The starting design is a 125-residue nanobody set against a histidine triad nucleotide-binding protein from a Chloroflexota bacterium. None of the binders has been made or assayed, so all structures and binding effects are predictions.

Target: MFSYDEENIFAKIINGEIPADTVYEDDDFICFRDIAPQAPVHLLIIPKHHKVPSIAAIEKDDAQWIGQMMVRASAVAKEQGLNETGYRLVFNCGSGGGQTVFHLHLHIIGGEQLSGSMV

Starting design: DVQLVESGGGLVQPGGSLRLSCAASGRTDNIFTTGWFRQAPGKAREFVVAINIFDVTRDAVSLEGRFTISRDNAKNTVYLQINSLRPEDTAVYYCASSTRLSFSRASSEDYWNYWGQGTLVTVSS

The predicted pose of the binder on its target:
């Protein structure tokens, strides 16, 4: 079971308490560069108004805004030139999936040839 | 390349309304933001309003909500509805488009990749 930590670093980025290298922002979503990138382009997109700790915590009523998050991710990837070489969209879930911040975030990873291995 | 063609300008009386159109053609698949600027006689060109592919909009603070931007995806056309026209709205109105998705810098002309030729709006006194 995942609980939402109000003091997580992504909540602080949303509130403006911690700076981020922002690529796109609107009223509902913010997209910024990962501070420890795993590829030439490594972005995180997060919801600003939904306190969801992990992908495991989403429910039926979240479907519409999650769909809008995917649309944002697709457009940001295209703007970043990632359609030319391809990219991955990744949700990590829980410690076994590598999740360390419990505010729902989607990784956008690309800008080079990625390994064919998922792990 | 992208080509932008404005239409709908003309002579109107104070208090009237106009709807400007900006039709885009060419390689528009990487265009994420469309906006309007205007240039009054003897003045610098100034930002009016912008819209992105998500229908998120940003307008110049001074326009008091009299300018409304909208999109028709099927026609590759963006509209500017101008209401409650005033003599100071007399200007050439330019459509512009950008390959950038975020428009926090949309008030700068350097943000915009493509420009139309402009359409004249004259508000008679």
């Amino acid at each position: 079971m995942f609980s939402y930590d109000e003091e997580n670093i992504f909540a602080k980025i949303i509130n403006g308490e911690i700076p981020a290298d922002t690529v796109y922002e609107d009223d509902d979503f913010i997209c910024f560069r990962d501070i420890a990138p795993q590829a030439p382009v490594h972005l995180l997109i997060i919801p600003k108004h939904h306190k969801v700790p992990s992908i495991a915590a989403i429910e039926k009523d979240d479907a519409q805004w999650i769909g809008q998050m995917m649309v944002r991710a697709s457009a940001v990837a295209k703007e970043q030139g990632l359609n030319e070489t391809g990219y991955r969209l990744v949700f990590n879930c829980g410690s076994g999936g590598g999740q360390t911040v419990f505010h729902l975030h989607l990784h956008i990873i690309g800008g080079e040839q990625l390994s064919g291995s998922m792990v | 390349d992208v080509q932008l063609v404005e239409s709908g300008g003309g002579l109107v009386q104070p208090g009237g309304s106009l709807r400007l159109s900006c039709a885009a053609s060419g390689r528009t698949d990487n265009i994420f933001t469309t906006g309007w600027f205007r240039q009054a006689p003897g003045k610098a060109r100034e930002f009016v309003v912008a819209i992105n592919i998500f229908d998120v909009t940003r307008d110049a603070v001074s326009l008091e909500g009299r300018f409304t931007i909208s999109r028709d995806n099927a026609k590759n056309t963006v509209y500017l509805q101008i209401n409650s026209l005033r003599p100071e709205d007399t200007a050439v109105y330019y459509c512009a488009s950008s390959t950038r998705l975020s428009f926090s810098r949309a008030s700068s002309e350097d943000y915009w990749n493509y420009w139309g030729q402009g359409t004249l709006v004259t508000v008679s006194s």

Numbering runs sequentially along each chain rather than by an antibody scheme. The binder sits across a helical surface of the target and a neighbouring strand and loop. In CDR1, the backbone of D29 hydrogen-bonds to target K78, and F32 lies against K78 and E79. In CDR2, N52 hydrogen-bonds to target Y24, F54 rests on Y24, V71, R72 and A75, and V56 meets D26. In CDR3, L101 contacts target Y24, A75 and V76 and hydrogen-bonds through its backbone to E79, while S102 leans on Y24. Each design is compared with the parent, the best design up to that point.

## Design 1: positions 34, 102 and 112

With the parent as the baseline, T34->M, S102->F and W112->Y together lower predicted affinity. No reliable placement emerges for the variant. Of the three original residues, only S102 steadily touches the target, at Y24. Phenylalanine may crowd that spot, but its effect is not isolated.

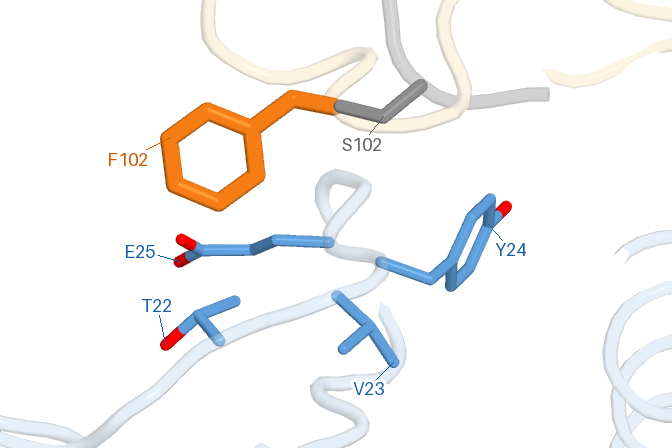
S102->F near target T22 to E25, with the old side chain gray, the new one orange and target residues blue. Here and below, any dashes link polar atoms that lie close in one sampled model; the text goes by what most predictions agree on, which may be fewer bonds.

## Design 2: position 100

R100->Q yields a binder expected to grip the target less firmly, with an uncertain pose. CDR3's R100 only grazes target E79, but opposite charges attract without close packing, so neutral glutamine may forfeit a useful pull.

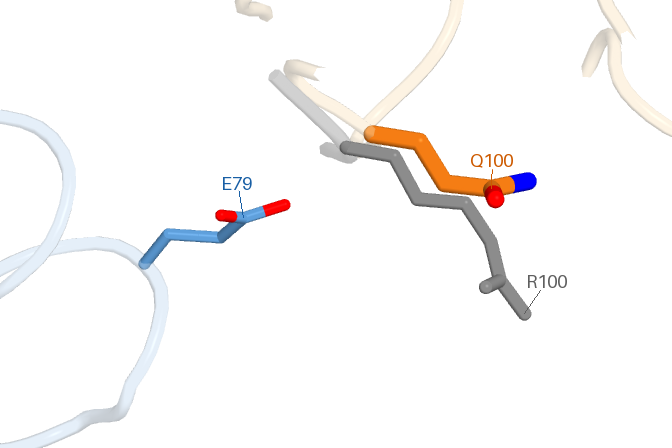
R100->Q beside target E79.

## Design 3: position 32

Here F32->D lowers predicted binding, and the binder finds no dependable position. The parent's ring lies against target K78 and E79. Aspartate offers far less packing surface and would bring negative charge near E79, either of which could explain the loss.

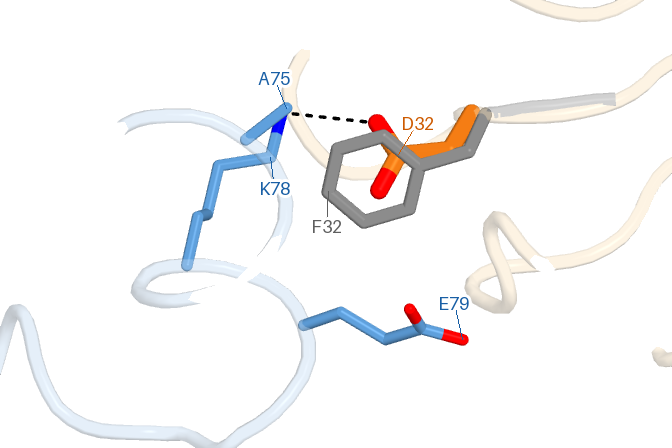
F32->D with target A75, K78 and E79.

## Design 4: position 101

L101->K renders the binder less sticky in the model, leaving its placement unresolved. Leucine occupies a largely nonpolar patch of target Y24, A75 and V76, where burying a charged amine is probably costly.

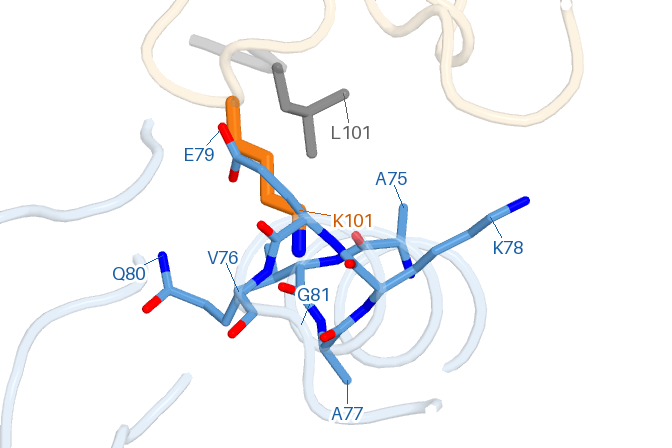
L101->K, laid onto the parent's pose, with target A75 to G81.

## Design 5: positions 30, 53 and 99

Set against the parent, the N30->T, I53->M and T99->Y variant is predicted to bind more weakly, without a convincing pose. The original residues, one in each CDR, merely brush target K78, A75 and E79 respectively. Such light contacts do not reveal which change matters.

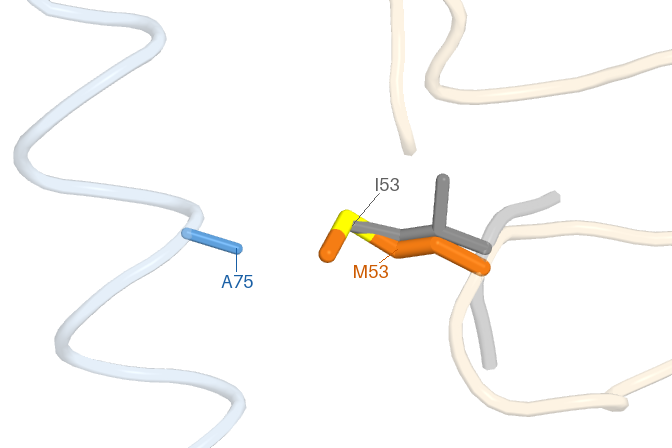
I53->M beside target A75.

## Design 6: positions 56, 99 and 104

V56->I, T99->L and S104->R together improve predicted binding. I56 keeps valine's contact with target D26, L99 skims E79 as threonine did, and position 104 still has no stable partner. The binder's N52 even loses its hydrogen bond to Y24. The contacts do not explain the gain, but all three changes enter the new parent.

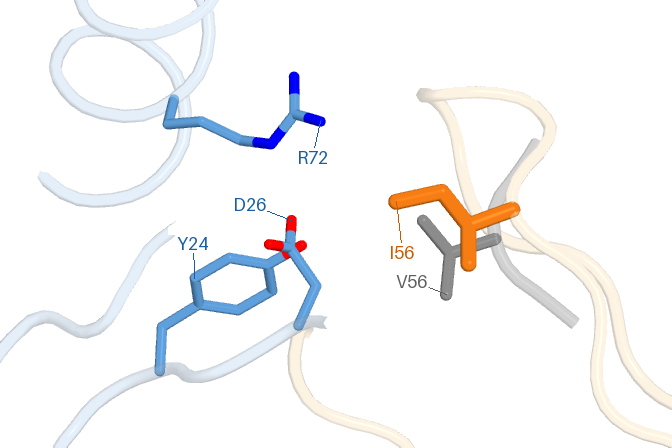
V56->I with target Y24, D26 and R72.

## Design 7: position 56

Relative to the new parent, I56->N lowers computed affinity. Isoleucine sits against target D26, whereas asparagine only grazes Y24, D26 and R72. Despite the charged neighbours, a branched nonpolar side chain seems to fill this space better than an amide.

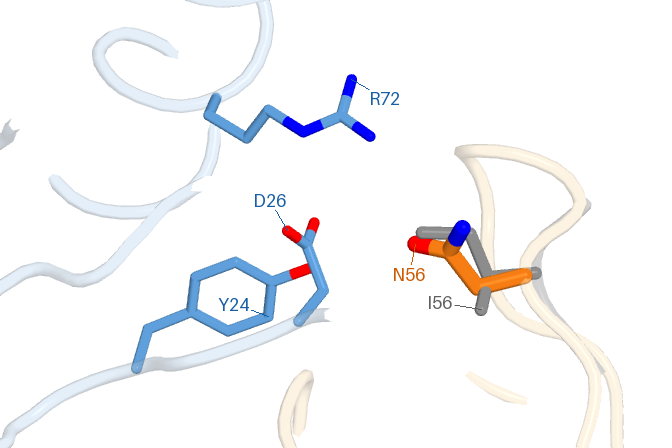
I56->N among target Y24, D26 and R72.

## Design 8: positions 29 and 32

D29->E with F32->L yields a binder predicted to grip far less firmly, with no trustworthy placement. In the parent, D29's backbone bonds to target K78 and F32 covers K78 and E79. Glutamate keeps the charge and leucine the nonpolar character, so shape may matter in CDR1, though the two effects cannot be separated.

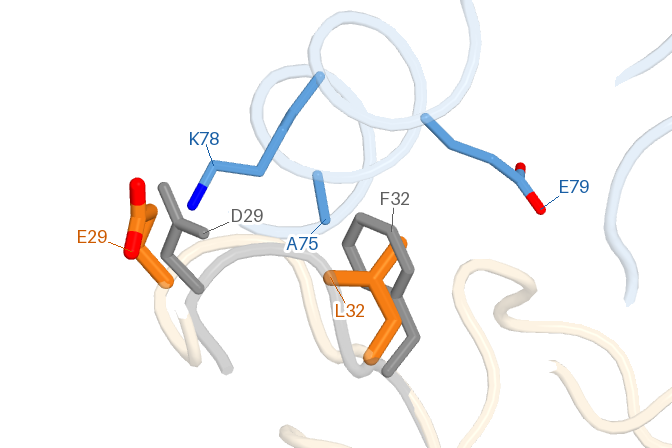
F32->L and D29->E near target A75, K78 and E79.

## Design 9: positions 54 and 102

Here F54->Y and S102->I sharply lower modelled binding, and the pose becomes uncertain. F54 nestles among target Y24, V71, R72 and A75, where an added hydroxyl may lack room or a partner. Isoleucine could equally crowd Y24, which S102 touches.

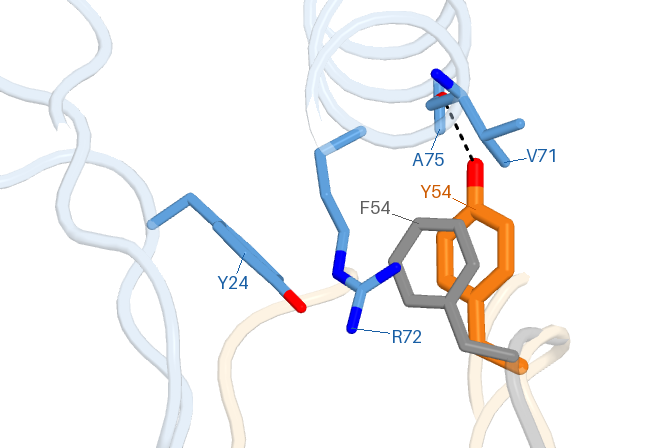
F54->Y with target Y24, V71, R72 and A75.

## Design 10: positions 33 and 102

T33->I and S102->D render the binder stickier toward the target in the prediction. Position 33 makes no steady contact as either residue, and D102 retains serine's contact with target Y24. The binder's R104 now settles against T22, suggesting a better-seated CDR3. Neither change is isolated here, and both are carried forward.

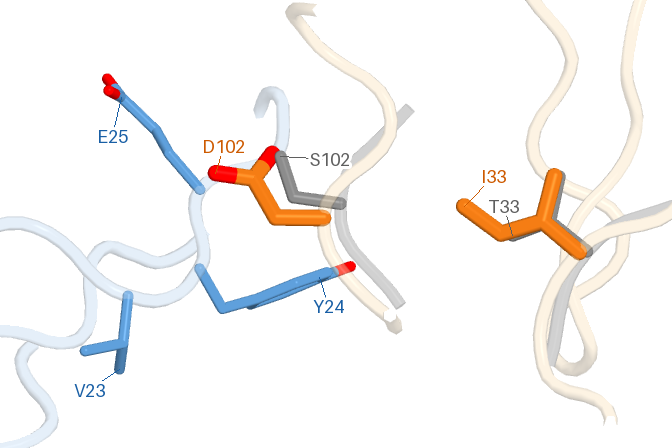
S102->D and T33->I, shown with target V23, Y24 and E25.

## Design 11: positions 32, 102 and 104

Compared with this parent, the F32->Y, D102->S and R104->D variant is expected to bind more weakly. Y32 gains a hydrogen bond to the backbone of target E79 and stays against that residue, but loses phenylalanine's packing with A75 and K78. S102 only brushes V23, Y24 and E25, whereas D102 rests on Y24, and D104 gives up arginine's contact with T22. One new bond apparently cannot offset these losses.

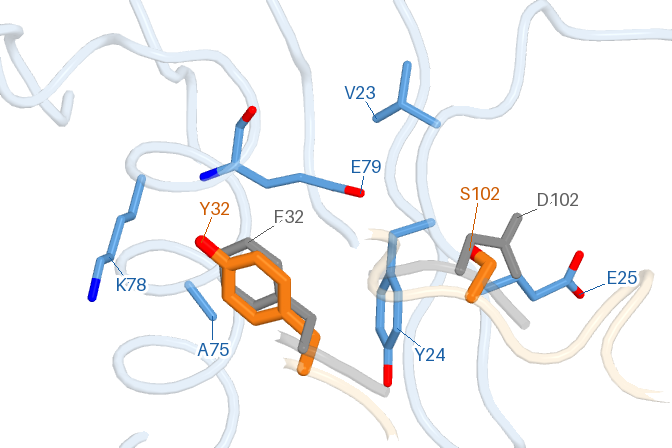
F32->Y and D102->S with target V23 to E25, A75, K78 and E79.

## Design 12: position 101

L101->W greatly weakens predicted binding, and no credible pose remains. Tryptophan is hydrophobic but probably too bulky for leucine's place against target Y24, A75 and V76. Taken with the lysine result, this suggests that the site selects for both size and nonpolar character.

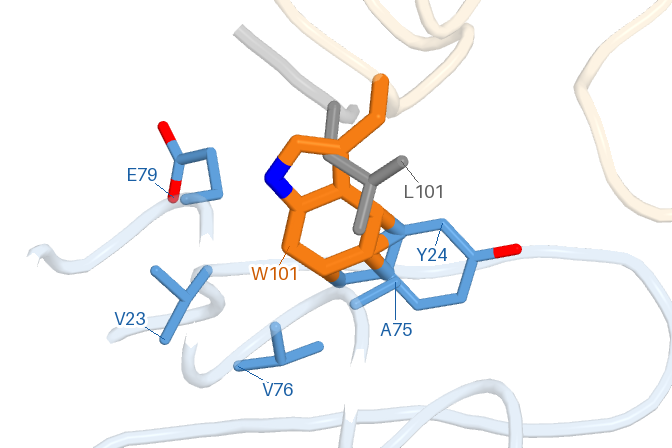
L101->W with target V23, Y24, A75, V76 and E79.

## Design 13: position 102

Taking the parent as the baseline, D102->T lowers expected affinity. Aspartate's packing against target Y24 gives way to glancing contacts with Y24 and E25, and the binder's R104 leaves T22. This lone change suggests that aspartate helps hold the surrounding stretch of CDR3 in place.

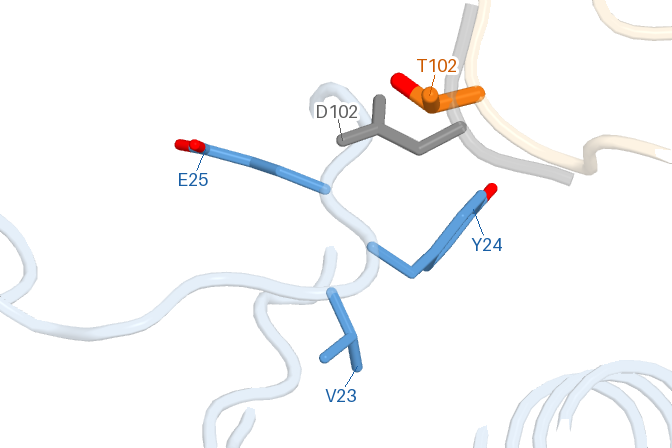
D102->T beside target V23, Y24 and E25.

## Design 14: positions 56, 111 and 112

I56->N, Y111->F and W112->Y yield a binder modelled to hold the target less firmly. Asparagine again trades packing on target D26 for faint contacts with Y24, D26 and R72, and the binder's D102 loses its packing on Y24. Positions 111 and 112 have no steady contact before or after. Design 7 makes I56->N a plausible contributor.

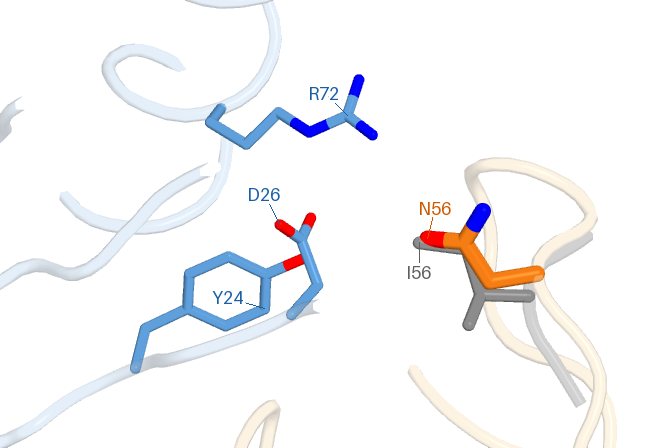
I56->N with target Y24, D26 and R72.

## Design 15: positions 30 and 104

Here N30->D and R104->Y lower predicted binding. D30 forms a salt bridge with target K78, which asparagine only brushed, while Y104 lies against E25 instead of arginine's partner, T22. Exposed salt bridges often contribute little, and this one may not repay the loss at T22, though neither change is tried alone.

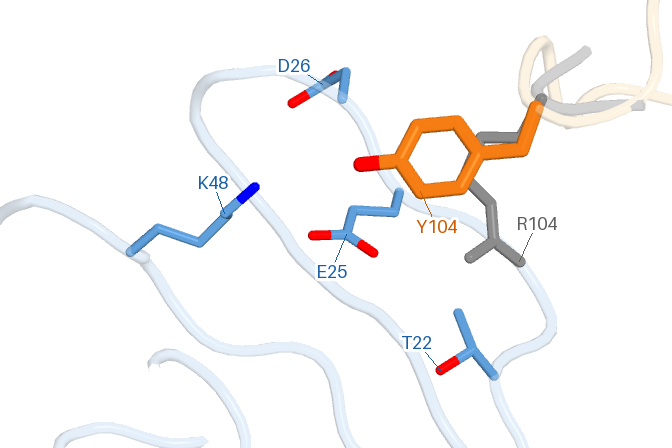
R104->Y with target T22, E25, D26 and K48.

## Design 16: position 105

R105->G renders the binder stickier in the model and is retained. Neither residue contacts the target steadily, yet the binder's D102 gains a hydrogen bond to the backbone of target E25. Glycine permits backbone angles that other residues disfavor, which may let CDR3 settle closer to the strand.

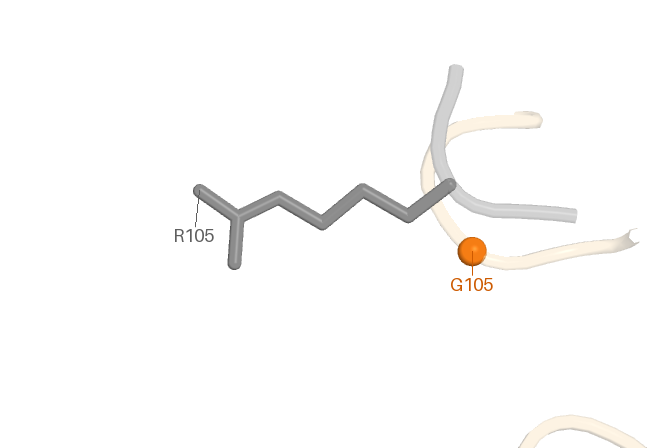
R105->G, with no target residue near enough to be drawn.

## What the predictions favor

Design 16 is the best overall, carrying T33->I, V56->I, T99->L, S102->D, S104->R and R105->G. It is predicted to bind far better than the starting design, although confidence in its interface is only moderate.

Final design: DVQLVESGGGLVQPGGSLRLSCAASGRTDNIFITGWFRQAPGKAREFVVAINIFDITRDAVSLEGRFTISRDNAKNTVYLQINSLRPEDTAVYYCASSLRLDFRGASSEDYWNYWGQGTLVTVSS

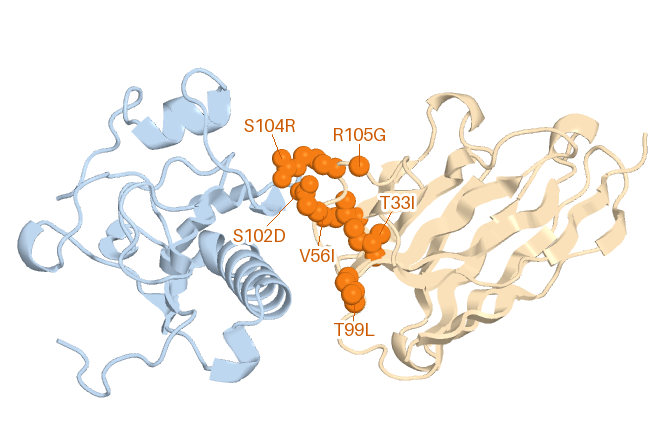
The final complex, with the target pale blue, the binder pale orange and side chains that differ from the start as orange spheres.

The predictions favor a nonpolar core over target Y24 and the adjacent helical surface: binder F54 against V71, R72 and A75, and L101 against A75, V76 and E79. Beside it, they favor phenylalanine at 32 over K78 and E79, with D29's backbone bonding to K78, and a branched nonpolar residue at 56 against D26. Along the strand and its adjoining loop, the preferred arrangement has D102 and R104 resting on Y24 and T22 and hydrogen-bonding to the backbones of E25 and T22 respectively, supported by glycine at 105.

The changes to avoid, on these predictions, are lysine or tryptophan at 101, aspartate at 32, asparagine at 56, threonine at 102 and glutamine in place of R100. Evidence against altering D29, F54 or R104, or placing large nonpolar residues at 102, comes only from combined changes. A new hydrogen bond or salt bridge is not favored when existing packing is lost along with it.